Mutations in a nanobody modelled against a HipA-like protein

Target, a HipA-like protein or one domain of it: MTMLKRFKKYIKSQVKANDLPCTYEQINHNPKFQLKYHDNSIGCLNFSDDVWSFIYADWFKDQNDLQPLFEFPSKEKFYKSAELWPFFESRIPSIMQPKVQEYLESHPSGRNNEVKLLELFGVTSVNNPYKLIINL

Starting nanobody (VHH): EVQLVESGGGLVQTGGSLRLSCTASGSILIFDIMGWYRQVPGTQYELVAGITSRGKITYEDSVKGRFTISRDNAKNTLYLQMNSLKPEDTGMYYCAGRLKGSPLNSWGQGTQVTVSS

Here is the predicted structure of the unmutated complex.
């Protein structure tokens, strides 16, 4: 059984559609984004005070058979960066691409706002099955 | 099924340099990111440096300015140039790549880097 099949089977057998976010006081209120696979929370991404932060969801930390993401090899670490990590940044098309330019012509307030662009264009990815859901 | 093989590790004195190579058995274009992890015995893996298929590079803070990651797509090879080495850089270094469309990584077998004081 491949790792991907094992991952999918495990998630299905642990079916609980919970809003159990990441337990971490340094993320203000609810985190801006949740990374999800179906109804399971994988991790939380936030942007505050010009710093991106990522932490794995409590549920995901308890899943010993699930491997961490490439950029976040420790399930227990609170990650901070001034720059958005490739896993998330790759979900945003280049600002020079026609669909981003077309949007900005209609909504100029979104120019150079990486958080807004991630919100608008980053929900799905062709590179992985995870969805990035905004929390407000 | 692409295999990754590291080379270039060894023993070096503080302040010295090493160049690690990671040669793939096939095209490295199957990866959306490649990088170098390291592990000091008894610790967790850390991502030392990564390079995406689009060429974006990231470094762990303690190696910024000293280490340089690069890739040669024609040779299917990833490099890590390590300068100004310190004893805390000692560890097993692994080449890895995340397959496009998958949460799974391919890993090399590792190459030992030992920095003596």
């Amino acid at each position: 059984m491949t790792m991907l099949k094992r991952f999918k089977k495990y998630i299905k057998s642990q079916v609980k559609a919970n809003d159990l976010p990441c337990t971490y006081e340094q993320i203000n209120h609810n985190p801006k984004f949740q990374l999800k696979y179906h109804d399971n929370s994988i991790g939380c991404l936030n942007f505050s005070d010009d710093v991106w932060s990522f932490i794995y969801a409590d549920w995901f930390k308890d899943q010993n058979d699930l491997q961490p993401l490439f950029e976040f090899p420790s399930k227990e670490k609170f990650y901070k960066s001034a720059e958005l990590w490739p896993f998330f940044e790759s979900r945003i098309p280049s600002i020079m691409q026609p669909k981003v330019q077309e949007y900005l012509e209609s909504h100029p307030s979104g120019r150079n706002n990486e958080v807004k662009l991630l919100e608008l264009f980053g929900v799905t990815s062709v590179n992985n099955p995870y969805k990035l859901i905004i929390n407000l | 099924e692409v295999q990754l093989v590291e080379s270039g590790g060894g023993l070096v004195q503080t302040g010295g340099s090493l160049r690690l190579s990671c040669t793939a058995s096939g095209s490295i274009l199957i990866f959306d990111i490649m990088g170098w992890y390291r592990q000091v015995p008894g610790t967790q893996y850390e991502l030392v440096a990564g390079i995406t298929s689009r060429g974006k590079i990231t470094y762990e803070d303690s190696v910024k300015g000293r280490f340089t990651i690069s890739r040669d797509n024609a040779k299917n090879t990833l490099y890590l140039q390590m300068n100004s080495l310190k004893p805390e850089d000692t560890g097993m270094y692994y080449c890895a790549g995340r397959l496009k469309g998958s949460p799974l990584n391919s890993w090399g077998q590792g190459t030992q880097v030992t920095v003596s004081s």

The target site comprises loop residues Q67–E71, P73, S74 and V126–Y130, helical P86, E89 and S90, and strand residue Y37. Target F70 is initially surrounded by binder I33 (CDR1), Y37 and L47 (framework), and A96, R98 and N105 (CDR3). Numbering is sequential along each chain, not by an antibody scheme. All structures and effects reported here are computed, not measured.

Each design is made from and compared with the running best, initially the starting nanobody. Mutations are always in the binder.

Design 1 carries K56V in CDR2 and A96S in CDR3. K56 forms a salt bridge with target E89 and hydrogen-bonds to the target L84 backbone, while A96 rests against target F70. Predicted affinity falls, and neither mutation is kept. S96 still meets F70, but V56 only grazes E89. Losing the lysine's charged amine is the likelier cause, although serine may contribute.

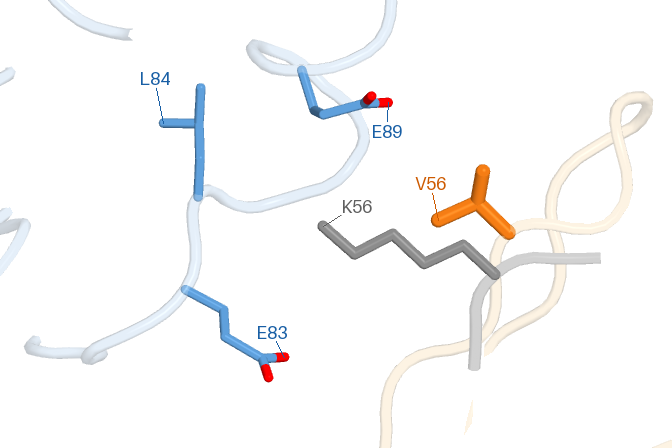
K56V near target E83, L84 and E89, with the old side chain gray, the new one orange and target residues blue. Here and below, any dashes link polar atoms that lie close in one sampled model; the text follows the consensus of the predictions, so the two can differ.

Design 2 combines A96V, G101E and N105G in CDR3. A96 and N105 flank target F70, and G101 makes a backbone-to-backbone hydrogen bond with target N127. The modelled interface deteriorates sharply, and the design is discarded. No reliable pose emerges. Valine may crowd F70 while glycine removes support from it, but glutamate could also be responsible.

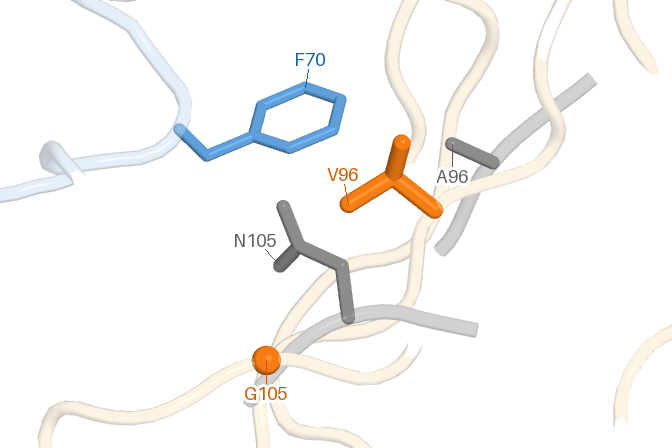
N105G and A96V around target F70.

Design 3 pairs D32G in CDR1 with N105Y. D32 brushes target N127, and N105 lies against target F70. The calculation strongly disfavors the pair, which is dropped. The binder cannot be placed with confidence. Tyrosine may be too large beside F70, or glycine may loosen CDR1.

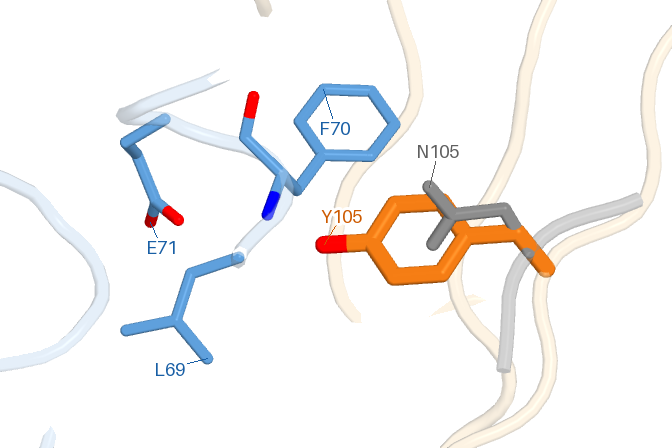
N105Y overlaid on the earlier pose, near target L69, F70 and E71.

Design 4 introduces G35S in CDR1 and T58V in CDR2. G35 lies at the edge of target F70, and T58 contacts target P86. The modelled interaction gets much weaker, so neither is retained. There is no dependable pose to inspect. Valine is close to threonine in shape and should suit a proline ring, which casts more suspicion on G35S.

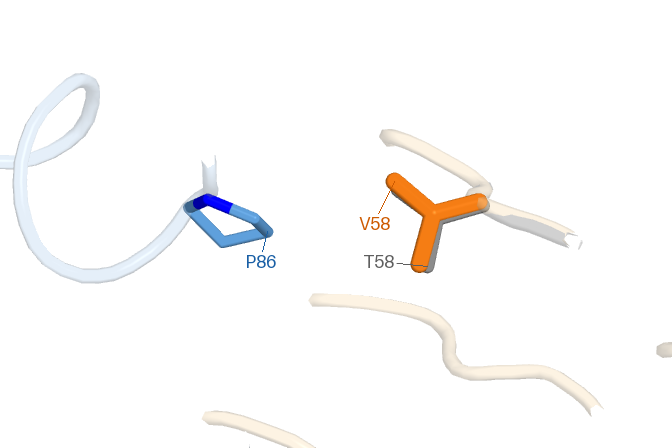
T58V overlaid on the earlier pose, beside target P86.

Design 5 makes G35W and, in CDR2, R54P. G35 skims target F70, whereas R54 has no consistent partner. Predicted affinity falls steeply, and the running best stands. The placement is again uncertain. Tryptophan could fill the space F70 needs, and proline could distort CDR2.

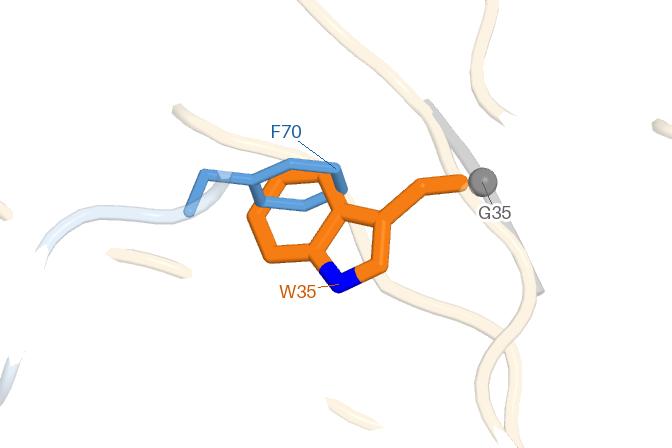
G35W overlaid on the earlier pose, beside target F70.

Design 6 contains G35A, at the glycine bordering target F70, and L104P, at a CDR3 leucine without a stable contact. The pair is predicted to be very harmful and is set aside. No convincing pose is found. Even a methyl group may be too much at position 35, though proline could equally disrupt CDR3.

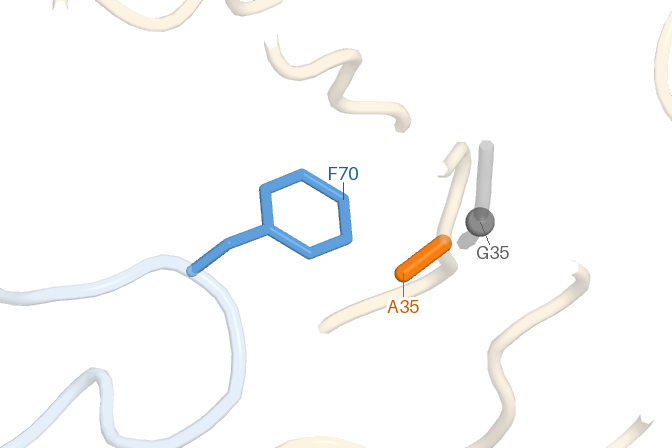
G35A beside target F70.

Design 7 changes neighbors in CDR3, P103V and L104H. P103 sits against target Y130, and L104 has no lasting partner. The modelled interface improves, and this becomes the running best. V103 maintains the Y130 contact, and H104 just reaches target Q67. Valine may relax the backbone while preserving a nonpolar contact, and histidine may suit the polar glutamine; their contributions cannot be separated.

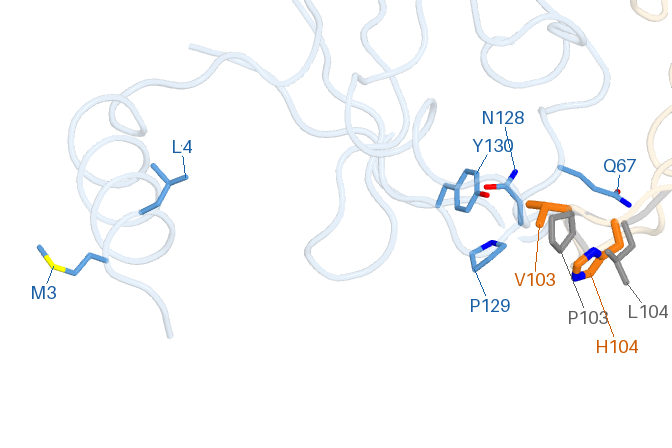
P103V and L104H with target Q67, N128, P129 and Y130.

Design 8 tests L99P and G101N in CDR3. L99 grazes target N127, to which G101 is hydrogen-bonded through both backbones. Predicted affinity is essentially unchanged, and design 7 remains the running best. P99 has no regular contact, while N101 preserves the bond. A main-chain bond needs no particular side chain, which probably explains the tolerance.

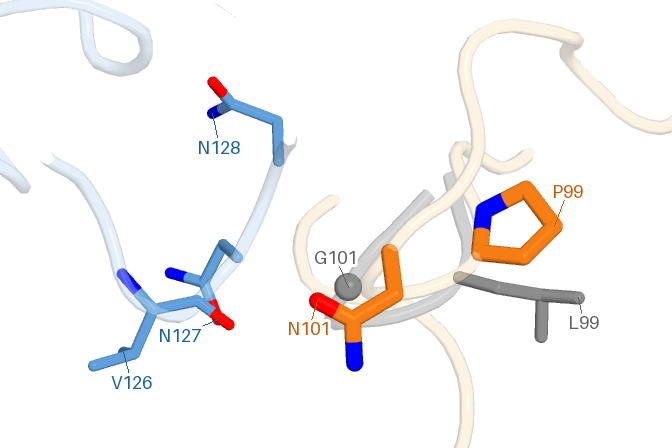
G101N and L99P near target V126, N127 and N128.

Design 9 couples G35Q with L99N. The original residues lightly contact target F70 and N127, respectively. The modelled interaction weakens greatly, and both mutations are abandoned. No trustworthy pose results. Serine, tryptophan, alanine and glutamine at position 35 have now all accompanied this result, suggesting that F70 needs the room glycine leaves, although each came with another mutation.

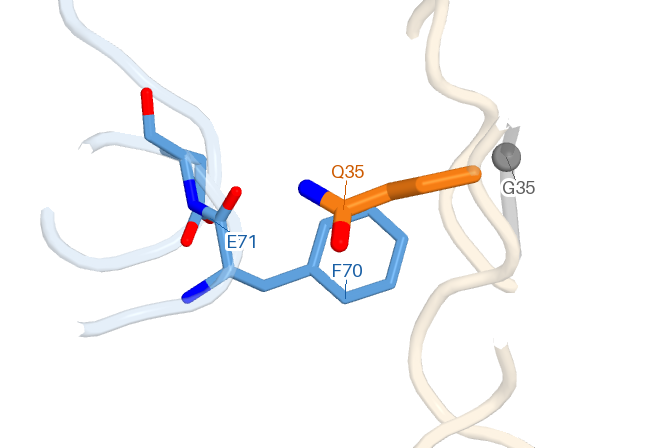
G35Q overlaid on the earlier pose, near target F70 and E71.

Design 10 has G97V and G101R in CDR3. G97 is marginally in contact with target F70, and G101 bonds to the target N127 backbone. The pair is predicted to be harmless but offers no gain, so it is not adopted. V97 remains peripheral to F70. R101 keeps the N127 bond and adds one to the target V126 backbone, showing that an extra hydrogen bond need not improve the prediction.

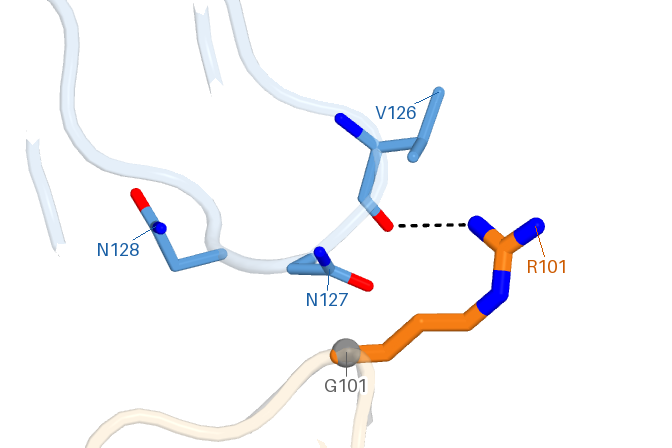
G101R with target V126, N127 and N128.

Design 11 brings together D32E, G101N and H104K. D32 lies against target N127, G101 bonds to that residue's backbone, and H104 brushes target Q67. Predicted affinity rises, making this the running best. E32 and N101 preserve the N127 interactions, N101 also contacts target N128 and hydrogen-bonds to its backbone, and K104 settles against Q67. Binder R98 shifts from target F70 to L69 and bonds to the P68 backbone, while binder K56 replaces I33 at target P86. Better reach toward these polar loops plausibly helps, but no single mutation can be credited; G101N brought no gain in design 8.

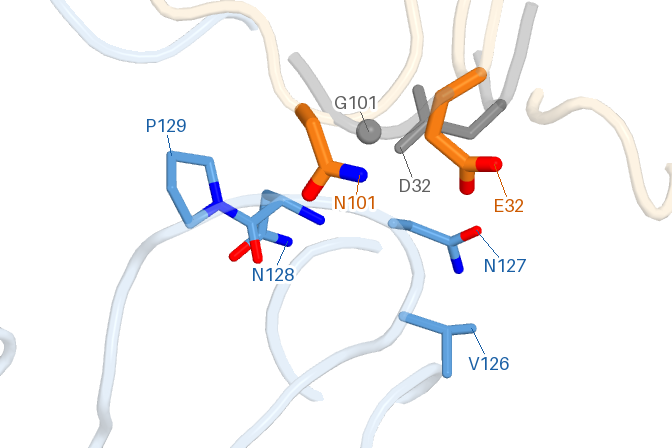
G101N and D32E near target V126, N127, N128 and P129.

Design 12 applies T58N and L99P. T58 rests on target P86, and L99 now has no persistent contact. The calculation is largely indifferent, leaving design 11 in place. N58 still meets P86, and P99 remains unengaged. A new hydrogen bond from binder E32 to target N128 may offset the packing lost between binder Q44 and target S74, and between binder N101 and N128.

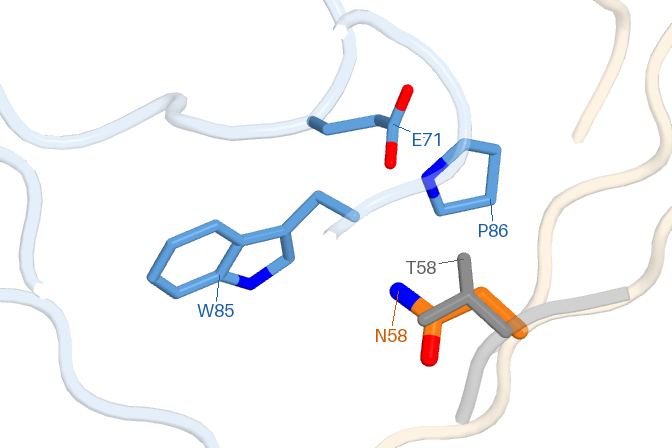
T58N near target E71, W85 and P86.

Design 13 alters CDR3 with R98L, K100T and N105Y. R98 bonds to the target P68 backbone and lies along L69, K100 skims target N127, and N105 has a backbone hydrogen bond to target Q67 and contacts F70. The modelled interface deteriorates severely, and the set is rejected. The pose is unresolved. Leucine lacks arginine's side-chain hydrogen-bond donors, and N105Y recurs from design 3, so both are suspects.

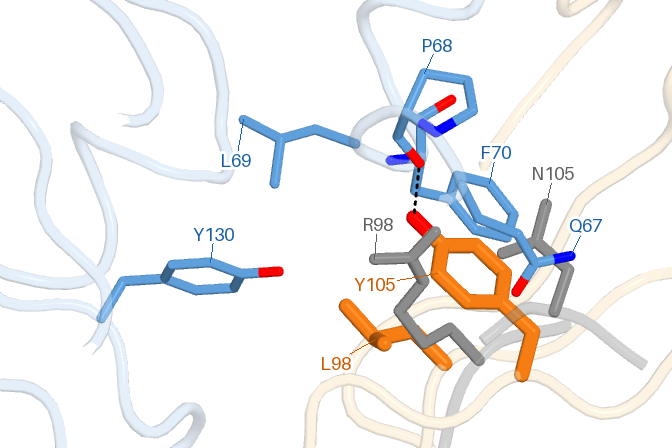
N105Y and R98L with target Q67, P68, L69, F70 and Y130.

Design 14 joins R54S to T58N. R54 now grazes target S90, and T58 contacts target P86. A large fall in predicted affinity follows, and the pair is dropped. N58 stays against P86, S54 has no steady partner, and binder L47 and K104 lose target E71 and Q67, respectively. Since design 12 tolerated T58N, R54S is the likelier cause. The arginine's faint contact does not explain this, though its charge may complement nearby target E89.

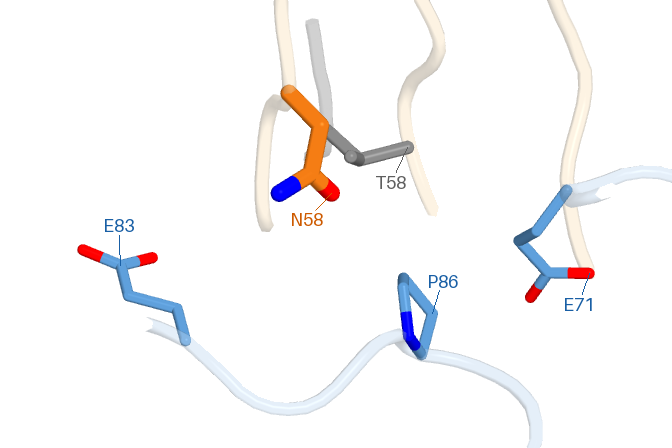
T58N near target E71, E83 and P86.

Design 15 comprises T52D in CDR2 with N101E and S102P in CDR3. T52 and S102 lightly touch target P86 and P129, respectively, while N101 bonds to the target N127 and N128 backbones. The combination is heavily disfavored by the calculation and is not kept. D52 meets P86 and binder R54 forms a salt bridge with target E89, but E101 and P102 make no stable contacts. Binder R98 and K104 also lose their hold on target Q67–L69. Proline or the added negative charge may displace CDR3.

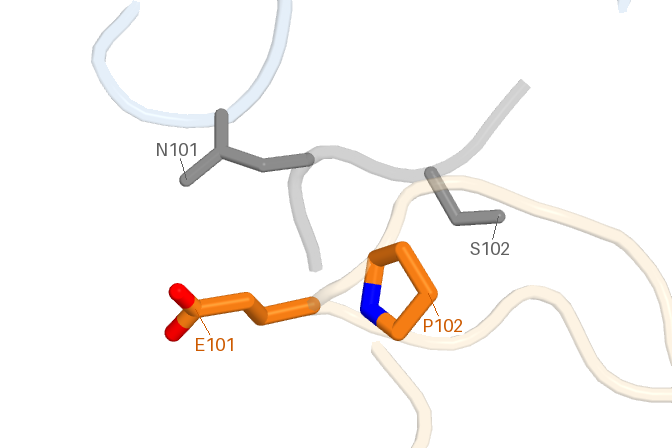
N101E and S102P, with the earlier binder overlaid on the new pose and no target residue close enough to draw.

Design 16 substitutes N101Y and N105E. N101 engages target N127 and N128, and N105 engages target Q67 and F70. The modelled interaction becomes far weaker, so the running best is unchanged. Y101 keeps the N127 bond and contacts target V126 but loses N128. E105 only grazes target P68–F70, binder R98 swings from P68 and L69 to F70 and E71, and binder K56 loses its salt bridge. Glutamate may fit poorly beside these nonpolar rings, though tyrosine could share the blame.

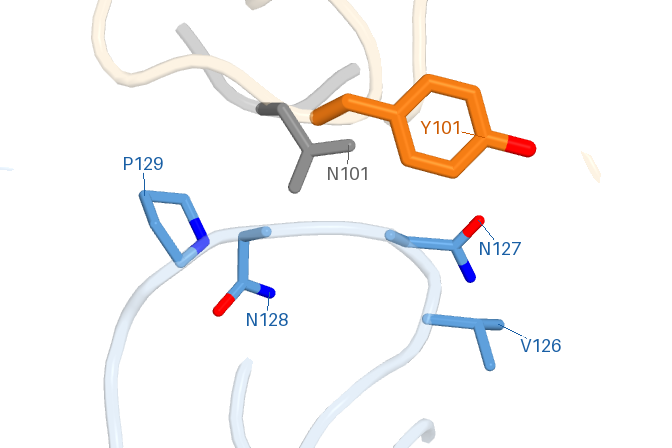
N101Y near target V126, N127, N128 and P129.

Design 17 carries E32N and R98Y. E32 contacts target N127, and R98 bonds to the target P68 backbone and contacts L69. Predicted affinity drops markedly, and neither mutation is carried forward. N32 and Y98 preserve those interactions, and Y98 adds F70. However, binder A96 loses F70, K56 loses target P86, and N101 loses its bond to target N128. The rigid ring may shift the binder, but the contacts only partly explain so large an effect.

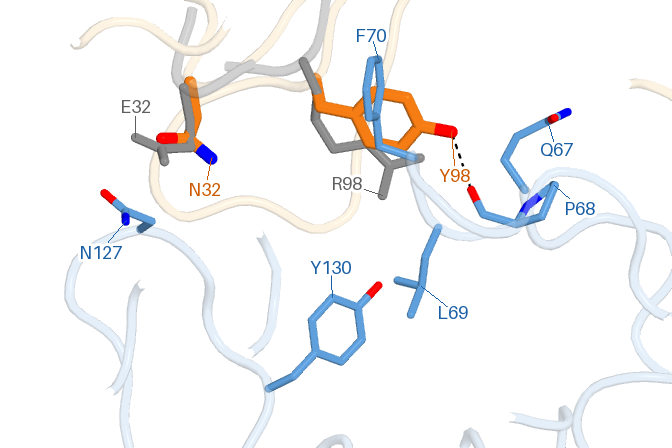
R98Y and E32N with target Q67, P68, L69, F70, N127 and Y130.

The best design overall is design 11, which differs from the start by D32E, G101N, P103V and L104K. Its predicted affinity is higher than the starting nanobody's, and its interface is modelled with moderate confidence.

Final sequence: EVQLVESGGGLVQTGGSLRLSCTASGSILIFEIMGWYRQVPGTQYELVAGITSRGKITYEDSVKGRFTISRDNAKNTLYLQMNSLKPEDTGMYYCAGRLKNSVKNSWGQGTQVTVSS

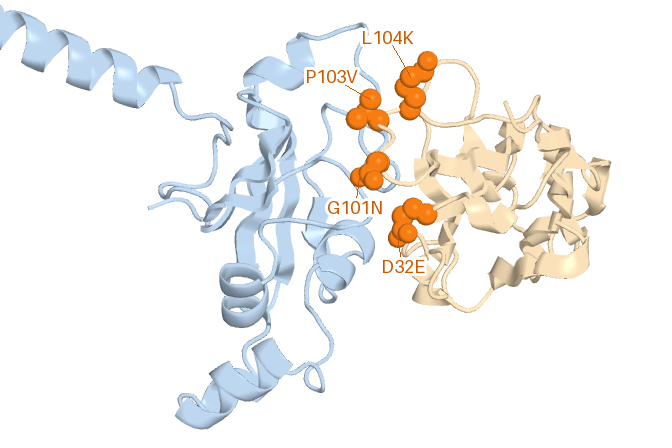
The final complex, with the target pale blue, the binder pale orange and side chains that differ from the start as orange spheres.

The predictions favor a binder that encloses target F70 with I33, Y37, L47, A96 and N105, with binder Y37 hydrogen-bonding to the F70 backbone. Positions 35 and 96 appear to need small residues, glycine and alanine. Along target Q67–L69, the preferred arrangement uses long, positive R98 and K104 beside a compact, neutral N105. At target N127–Y130, it uses E32, a backbone bond from position 101, where asparagine also reaches N128, and a small nonpolar valine at 103 against target Y130 and Y37. At the helix, the predictions favor K56 opposite target E89, threonine or asparagine at 58 against target P86, and retention of R54.

The calculations argue against any side chain at binder position 35, replacement of K56, R98 or N105, glutamate at 101, and proline at 54, 102 or 104, although proline is tolerated at 99. Because every design combines mutations, these preferences for individual positions remain inferences.